Antibody recognition of a DUF5625 protein

The target is a DUF5625 domain-containing protein from Thermaceae, and the sequence shown may be just one of its domains. Its site combines strand residues, including Arg47, Asp53 and Arg96, with three loop segments.

Target sequence: MRTLLILAVLLGGLYLYAENFGLAIGAPPFIPVYYWKYTGTATKQLRVSGIADSVKIMLSGGLSEGSVTIELRQGGQLVSTPKTYTGTFKDQLQYRVSPGLYDIVFRIERAKGSVRYDWVSTKFDPY

The binder is an antibody Fv, with its heavy chain (HC) and light chain (LC) each numbered sequentially. All structures and binding outcomes here are computer predictions, not measurements.

Starting design: VH: EVQLQQSGTVLARPGASVKMSCKASGYTFTNYNMHWVKQRPGQGLEWIGTIVPENGFASYNQKFKGKAKLTAVTSASTAYMEVSSLTNEDSAVYYCTRLDYSRHDITSYWGQGTSVTVSS VL: DVLMTQTPLSLPVSLGDQASISCRSSQSLLDDDGNNYLEWYLQKPGQSPKLLIYKASNRASGVPDRFSGSGSGTDFTLKISRVEAEDLGVYYCFQDYDYLTFGGGTKLEIK

A model of the two together, with the target as the first chain:
Amino acid sequence: MRTLLILAVLLGGLYLYAENFGLAIGAPPFIPVYYWKYTGTATKQLRVSGIADSVKIMLSGGLSEGSVTIELRQGGQLVSTPKTYTGTFKDQLQYRVSPGLYDIVFRIERAKGSVRYDWVSTKFDPY
Amino acid sequence: EVQLQQSGTVLARPGASVKMSCKASGYTFTNYNMHWVKQRPGQGLEWIGTIVPENGFASYNQKFKGKAKLTAVTSASTAYMEVSSLTNEDSAVYYCTRLDYSRHDITSYWGQGTSVTVSS
Amino acid sequence: DVLMTQTPLSLPVSLGDQASISCRSSQSLLDDDGNNYLEWYLQKPGQSPKLLIYKASNRASGVPDRFSGSGSGTDFTLKISRVEAEDLGVYYCFQDYDYLTFGGGTKLEIK
């Protein structure tokens, strides 16, 4: 009896929080991120050594509403034009970059759905 | 054969600007970054910045931000560096270099250098 | 900024001697993949620099086996087992782990 009541209160509270403030749960690149009416920004740092001259960002998923925008920055400066995804998508972004420390910025706007993210620095292979 | 051919010697006055060129041949210009290096007479090597020819993005040594500007013209396989507000401290040999090597040829390629002399 | 400190600044040798040049970085150059992003260059008089050693210990194309690199993290060494006349010039260590930095150089010269 008390266990069921506690569980109901916790689930009810979680639902009310998600409906009013949005929710994002996940652990990229290991676990997809699940969004419920979420707006927010996440940043991941990626070091590019002198031998590695590309940043690759991979994403796949589906949003019933909202969007995700991918930016790559160094020292606050955009490396390239941001790209925005809505609906269902599977894509791979590849940016040619100079050595240094980069920020991958994930901008989420009123998103509902799930997205799997992955990223890596690599040597460009022209084959 | 990979070659980097740099523009000729520059004599300049203080306060002027100089724009030098680096023409690449023997490889696909947009496949590799181009780096610029300064060497004052009798002194060591100093990295200025790096240009990504494919998209024009450049990273700079903090010391050279606002002093040097890197650009590239992909149709001409040519990288450019402009050094502004010249002083005696800018008198140096400037190298363009492809420091990134391929899996099949592990070496660096350097231009012959452009000598810049700033005098009043 | 990653600072690169070379010692000695000048290294007089006789032909046939072993030479040893030290390079120390202000930060570790060892990446999560186990590679040290440290290179050695030689600039002979009147010439552009040329790559000798990459990833701390690997010889570049065409580099004689009398050149060897060692070290990891912050401390690196270039050794020349038997110095020849063609080995004279200025040696630079170079890091490309965090931006790009050259060491101050070591002049290898005949005693």

The first candidate carries the replacement HC Asp100→Ser, and its predicted hold on the target is tighter. In CDR-H3, the aspartate lies close to target Asp53, a like charge. Serine is neutral and hydrogen-bonds to the backbone of target Ile51, while LC Leu100 gains packing on target Gly50. Trading repulsion for a hydrogen bond probably explains the gain, and this becomes the working design.

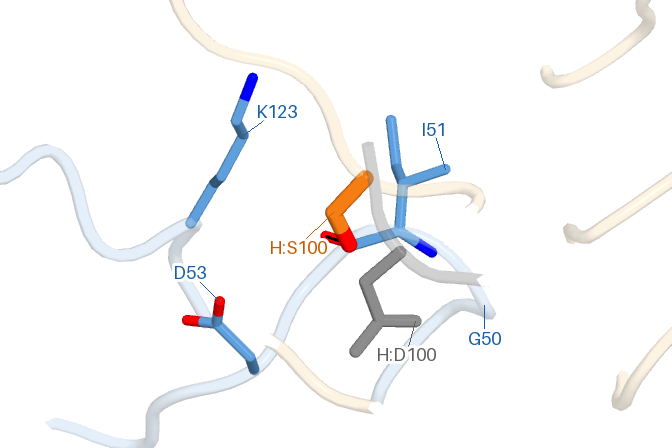
HC Asp100→Ser near target Gly50, Ile51, Asp53 and Lys123, with the old side chain gray, the new one orange and the target blue. Each close-up shows one of several predicted models, with close polar atoms joined by dashes; some don't hold up in repeat predictions, and the text doesn't count them.

Swap in HC Tyr32→Trp, HC His104→Phe, LC Tyr97→Arg and LC Leu100→Ser, and the Fv ends up a far weaker predicted binder. No reliable bound structure emerges, so causes are uncertain. Serine may be too small to reproduce the leucine's packing on target Gly50 and Pro99, and the new arginine may be repelled by target Arg47.

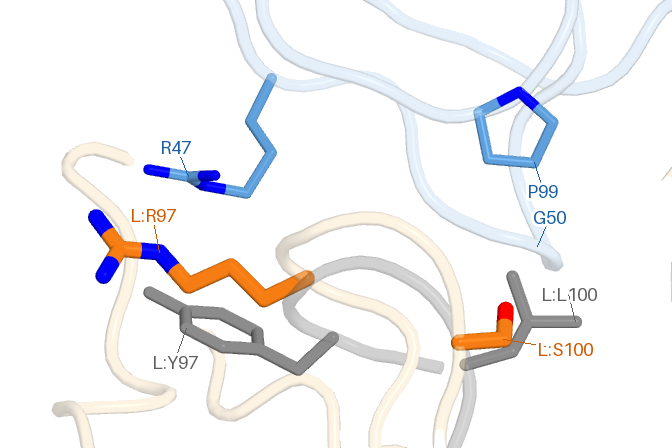
LC Tyr97→Arg and LC Leu100→Ser with target Arg47, Gly50 and Pro99.

With HC Thr30→Ile, HC Tyr32→His, HC Tyr101→Trp and LC Tyr99→Trp in place, the Fv is expected to bind worse. The backbone hydrogen bonds from HC positions 30 and 101 survive, and HC Trp101 adds packing on target Ile51. However, LC Trp99 only grazes target Pro99 and Gly100, where tyrosine rests firmly, and LC Leu100 leaves target Gly50. The larger ring may fit this loop poorly.

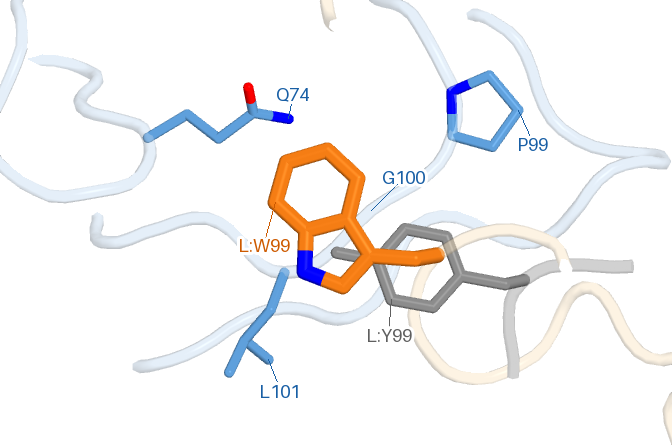
LC Tyr99→Trp with target Gln74, Pro99 and Gly100.

Should HC Asn31→Tyr, HC Ser102→Tyr, HC Asp105→Ile and LC Asp96→Tyr be made, predicted recognition improves. In CDR-H1, Tyr31 keeps its backbone hydrogen bond to target Arg96 and extends its packing from target Phe124 to Pro126 and Tyr127. In CDR-L3, Tyr96 keeps the backbone pairing with target Gly50 and exchanges a hydrogen bond to target Ile51 for packing against it. HC Tyr102 and Ile105 make no lasting contact. Broader nonpolar contact plausibly outweighs the loss of salt bridges to target Arg47 and Arg96, though no single replacement can be credited. All four enter the working design.

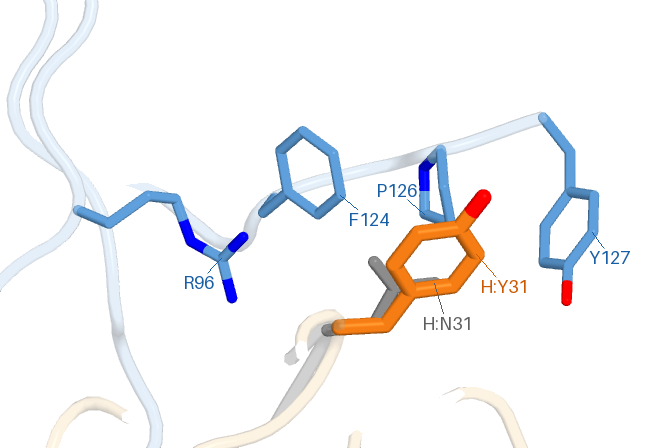
HC Asn31→Tyr with target Arg96, Phe124, Pro126 and Tyr127.

The next change is HC Phe57→Gly with HC Ile106→His, and the modelled hold is tighter. Glycine in CDR-H2 gives up the phenylalanine's packing on target Gln74, Val79, Ser98 and Tyr102. Histidine lies against target Ile51, as isoleucine does, and HC Tyr101 gains a hydrogen bond to the backbone of target Lys123. With so much packing lost, the contacts do not fully explain the gain. Both replacements are carried forward.

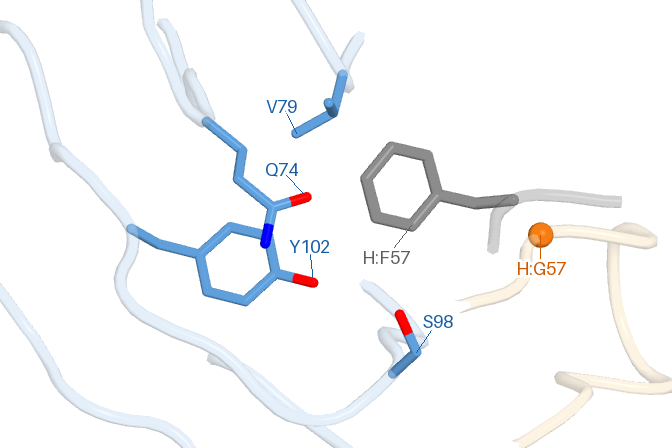
HC Phe57→Gly with target Gln74, Val79, Ser98 and Tyr102.

Introduce HC Tyr31→Phe and LC Leu100→His, and predicted binding ends up much weaker, with no dependable placement on the target. The first removes only a hydroxyl, while the second puts a polar ring where leucine meets target Gly50 and Pro99. This second failure involving LC Leu100 suggests that it matters, but neither candidate isolates it.

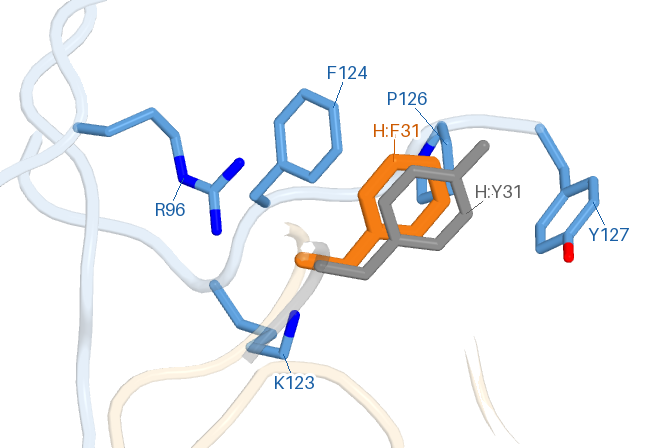
HC Tyr31→Phe, overlaid on the earlier design's pose, with target Arg96, Phe124 and Pro126.

With HC Tyr31→Asp, HC Asn33→His, HC Gly57→Tyr and HC Leu99→Tyr, the Fv is predicted to bind far worse. Its position on the target is unresolved. Possible costs include the ring that covers target Phe124 and Pro126 and the asparagine's hydrogen bond to the backbone of target Val97.

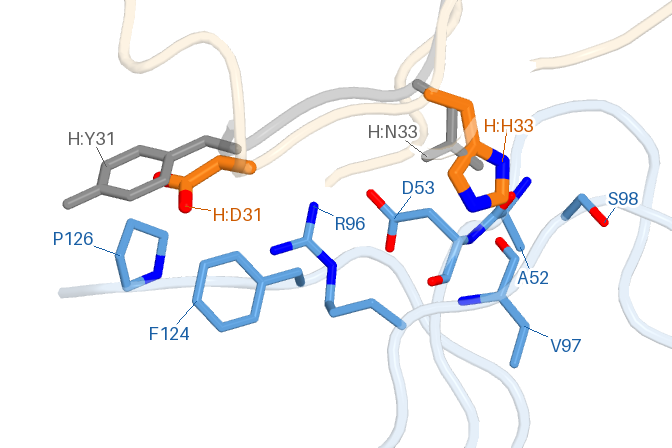
HC Tyr31→Asp and HC Asn33→His, overlaid on the earlier design's pose, with target Arg96, Val97, Phe124 and Pro126.

If HC Tyr101→Glu and LC Tyr99→His are made, computed recognition deteriorates sharply. Glutamate still touches target Ile51 but loses the tyrosine's packing and hydrogen bond at target Lys123, and forms no salt bridge in return. Histidine only brushes target Pro99 and Gly100. Two separate anchors loosen together, which may account for the size of the loss.

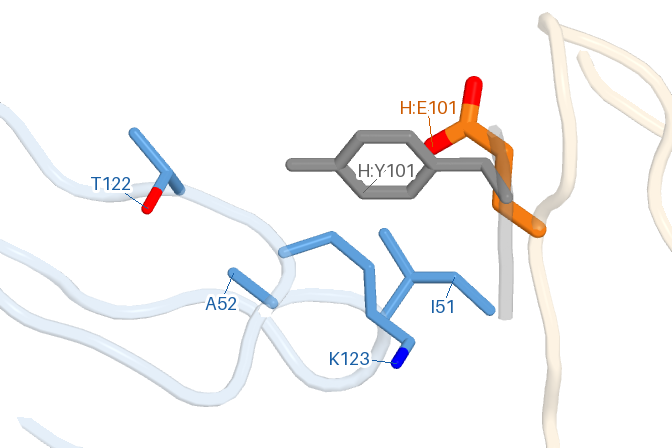
HC Tyr101→Glu with target Ile51, Ala52 and Lys123.

The single replacement LC Tyr96→Leu loosens the predicted hold. Leucine preserves both the backbone pairing with target Gly50 and the packing on Gly50 and Ile51. Elsewhere, some packing is gained, but HC Tyr31 and Tyr32 lose contacts with target Lys123, and HC Tyr101 leaves target Ile51. The tyrosine may therefore help seat the whole interface, which hydrophobicity alone does not achieve.

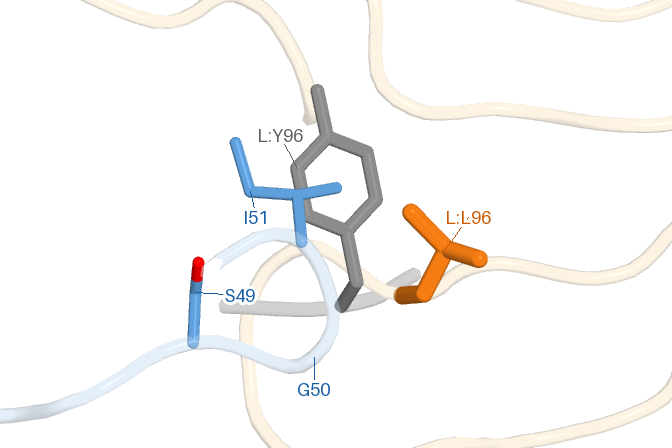
LC Tyr96→Leu with target Ser49, Gly50 and Ile51.

Swap in HC His35→Tyr, HC Val52→Leu, HC Ser59→Phe and LC Tyr37→Thr, and the modelled binder is far weaker. HC Tyr35 gains contacts with target Gly50 and Ile51, but LC Thr37 no longer reaches target Ser49. HC Leu52 loses the valine's packing along target Arg96 to Ser98, and HC Phe59 rests on target Pro99 without the serine's hydrogen bonds. Bonds from HC Tyr31 and Asn33 to target Arg96 and Val97 also vanish. Added bulk probably pushes this stretch away.

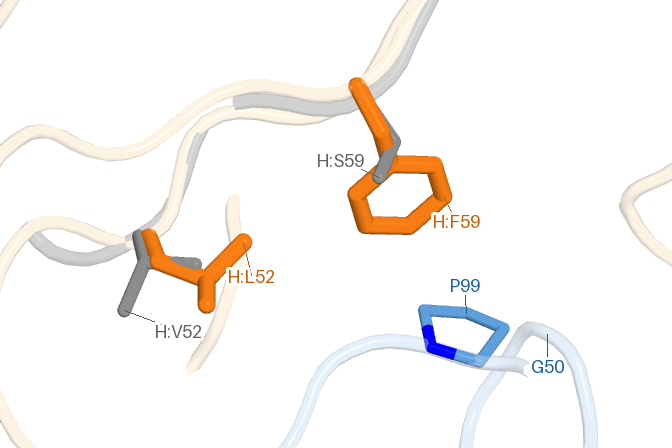
HC Ser59→Phe and HC Val52→Leu with target Gly50 and Pro99, the old binder overlaid on the new pose.

With HC Tyr31→Asp, HC Leu99→Tyr, HC His106→Tyr and LC Tyr96→Asp in place, the Fv is expected to bind worse. Both new tyrosines lie against target Ile51, and LC Asp96 hydrogen-bonds to its backbone instead of packing on it. HC Asp31 keeps only the backbone bond to target Arg96, while HC Tyr101 disengages from target Lys123. Contacts around Ile51 apparently cannot make up for those lost from Lys123 to Pro126.

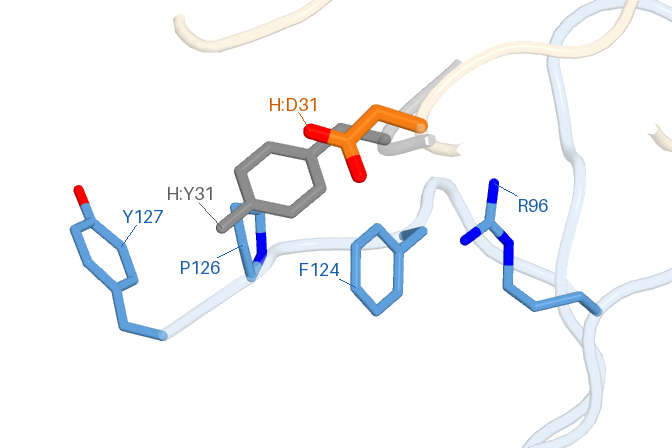
HC Tyr31→Asp with target Arg96, Phe124, Pro126 and Tyr127.

Should HC Tyr31→Asp, HC His104→Lys, HC His106→Tyr and LC Tyr97→Gly be made, predicted recognition deteriorates greatly. HC Asp31 again leaves target Phe124 and Pro126, HC Tyr106 slips off target Ile51, and HC Lys104 finds no steady partner. LC Gly97 forfeits the tyrosine's hydrogen bond and packing at target Arg47. The loss probably reflects weakening on both chains.

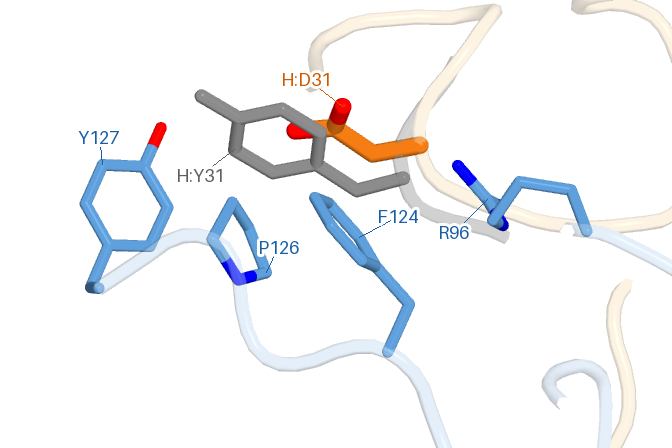
HC Tyr31→Asp beside target Arg96, Phe124 and Pro126.

Another change pairs HC Ser100→Asp with LC Tyr99→Leu, and the computed hold is looser. The restored aspartate now forms a salt bridge with target Lys123, but HC Tyr31 and Tyr101 lose their hydrogen bonds to that residue. Leucine makes only slight contact with target Pro99 and Gly100. The new charge pair seems insufficient compensation.

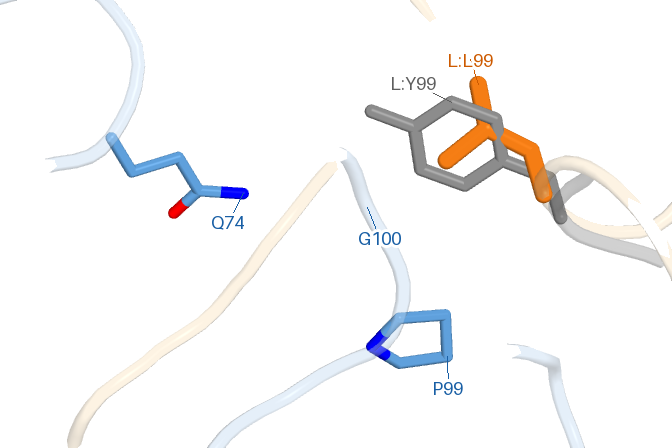
LC Tyr99→Leu with target Gln74, Pro99 and Gly100.

Introduce LC Tyr37→Ile, LC Glu39→Tyr, LC Asp98→Gln and LC Tyr99→Met, and the Fv ends up a much weaker predicted binder. No trustworthy complex is obtained. Removing the rings that rest on target Ser49 and on Pro99 and Gly100 is one possible cause.

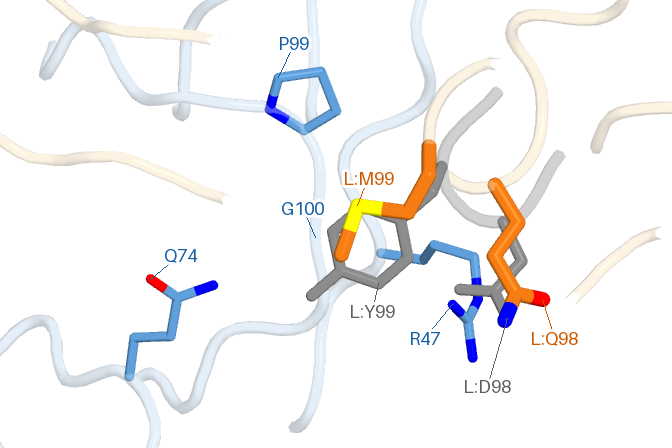
LC Tyr99→Met and LC Asp98→Gln with target Arg47, Pro99 and Gly100.

With HC Tyr31→Glu, LC Tyr37→Leu, LC Asp98→Gly and LC Tyr99→Phe, the Fv is expected to bind far worse. LC Phe99 retains the packing on target Pro99 and Gly100, and LC Gly98 adds a backbone bond to target Gly50. The damage more likely lies elsewhere: HC Glu31 abandons target Phe124 and Pro126, HC Thr30 loses its bond to target Arg96, and LC Leu37 only skims target Ser49.

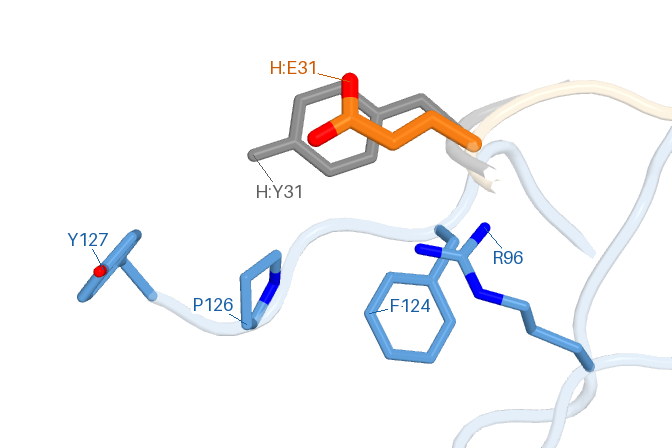
HC Tyr31→Glu with target Arg96, Phe124, Pro126 and Tyr127.

The best design overall is the fifth candidate, which has a confidently modelled interface and is predicted to bind far better than the start. It carries the replacements HC Tyr31, Gly57, Ser100, Tyr102, Ile105 and His106, together with LC Tyr96.

Final design: VH: EVQLQQSGTVLARPGASVKMSCKASGYTFTYYNMHWVKQRPGQGLEWIGTIVPENGGASYNQKFKGKAKLTAVTSASTAYMEVSSLTNEDSAVYYCTRLSYYRHIHTSYWGQGTSVTVSS VL: DVLMTQTPLSLPVSLGDQASISCRSSQSLLDDDGNNYLEWYLQKPGQSPKLLIYKASNRASGVPDRFSGSGSGTDFTLKISRVEAEDLGVYYCFQYYDYLTFGGGTKLEIK

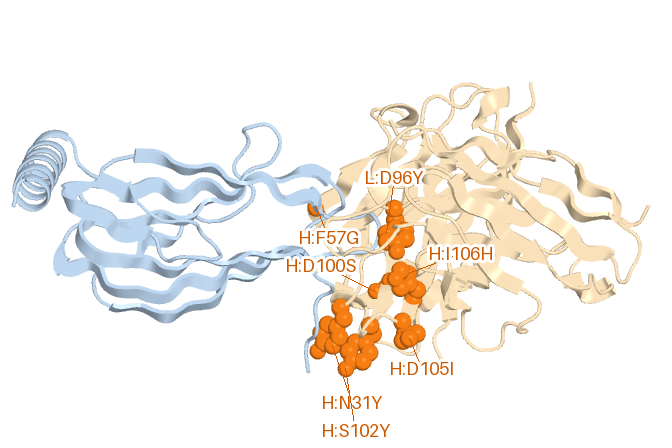
The whole final complex, with the target pale blue, the binder pale orange and side chains that differ from the start as orange spheres.

The predictions favor tyrosines laid across this target's loops: HC 31 on target Phe124 and Pro126, HC 101 on Ile51 and Lys123, LC 96 on Gly50 and Ile51, and LC 99 on Pro99 and Gly100. LC Tyr37, Tyr97 and Leu100 complete the surface, meeting target Ser49, Arg47 and the Gly50 and Pro99 pair, respectively. Along target Arg96 to Pro99, the favored side chains are compact, with HC Val52 packing and HC Asn33, Asn55 and Ser59 supplying hydrogen bonds.

The preferences for neutral serine over aspartate at HC 100 and tyrosine over leucine at LC 96 rest on single replacements, while the others are inferred from contacts and combined changes. The predictions argue against acidic residues at HC 31, 100 and 101, extra bulk at HC 52 and 59, polar residues at LC 100, and exchanging the interface tyrosines for smaller side chains.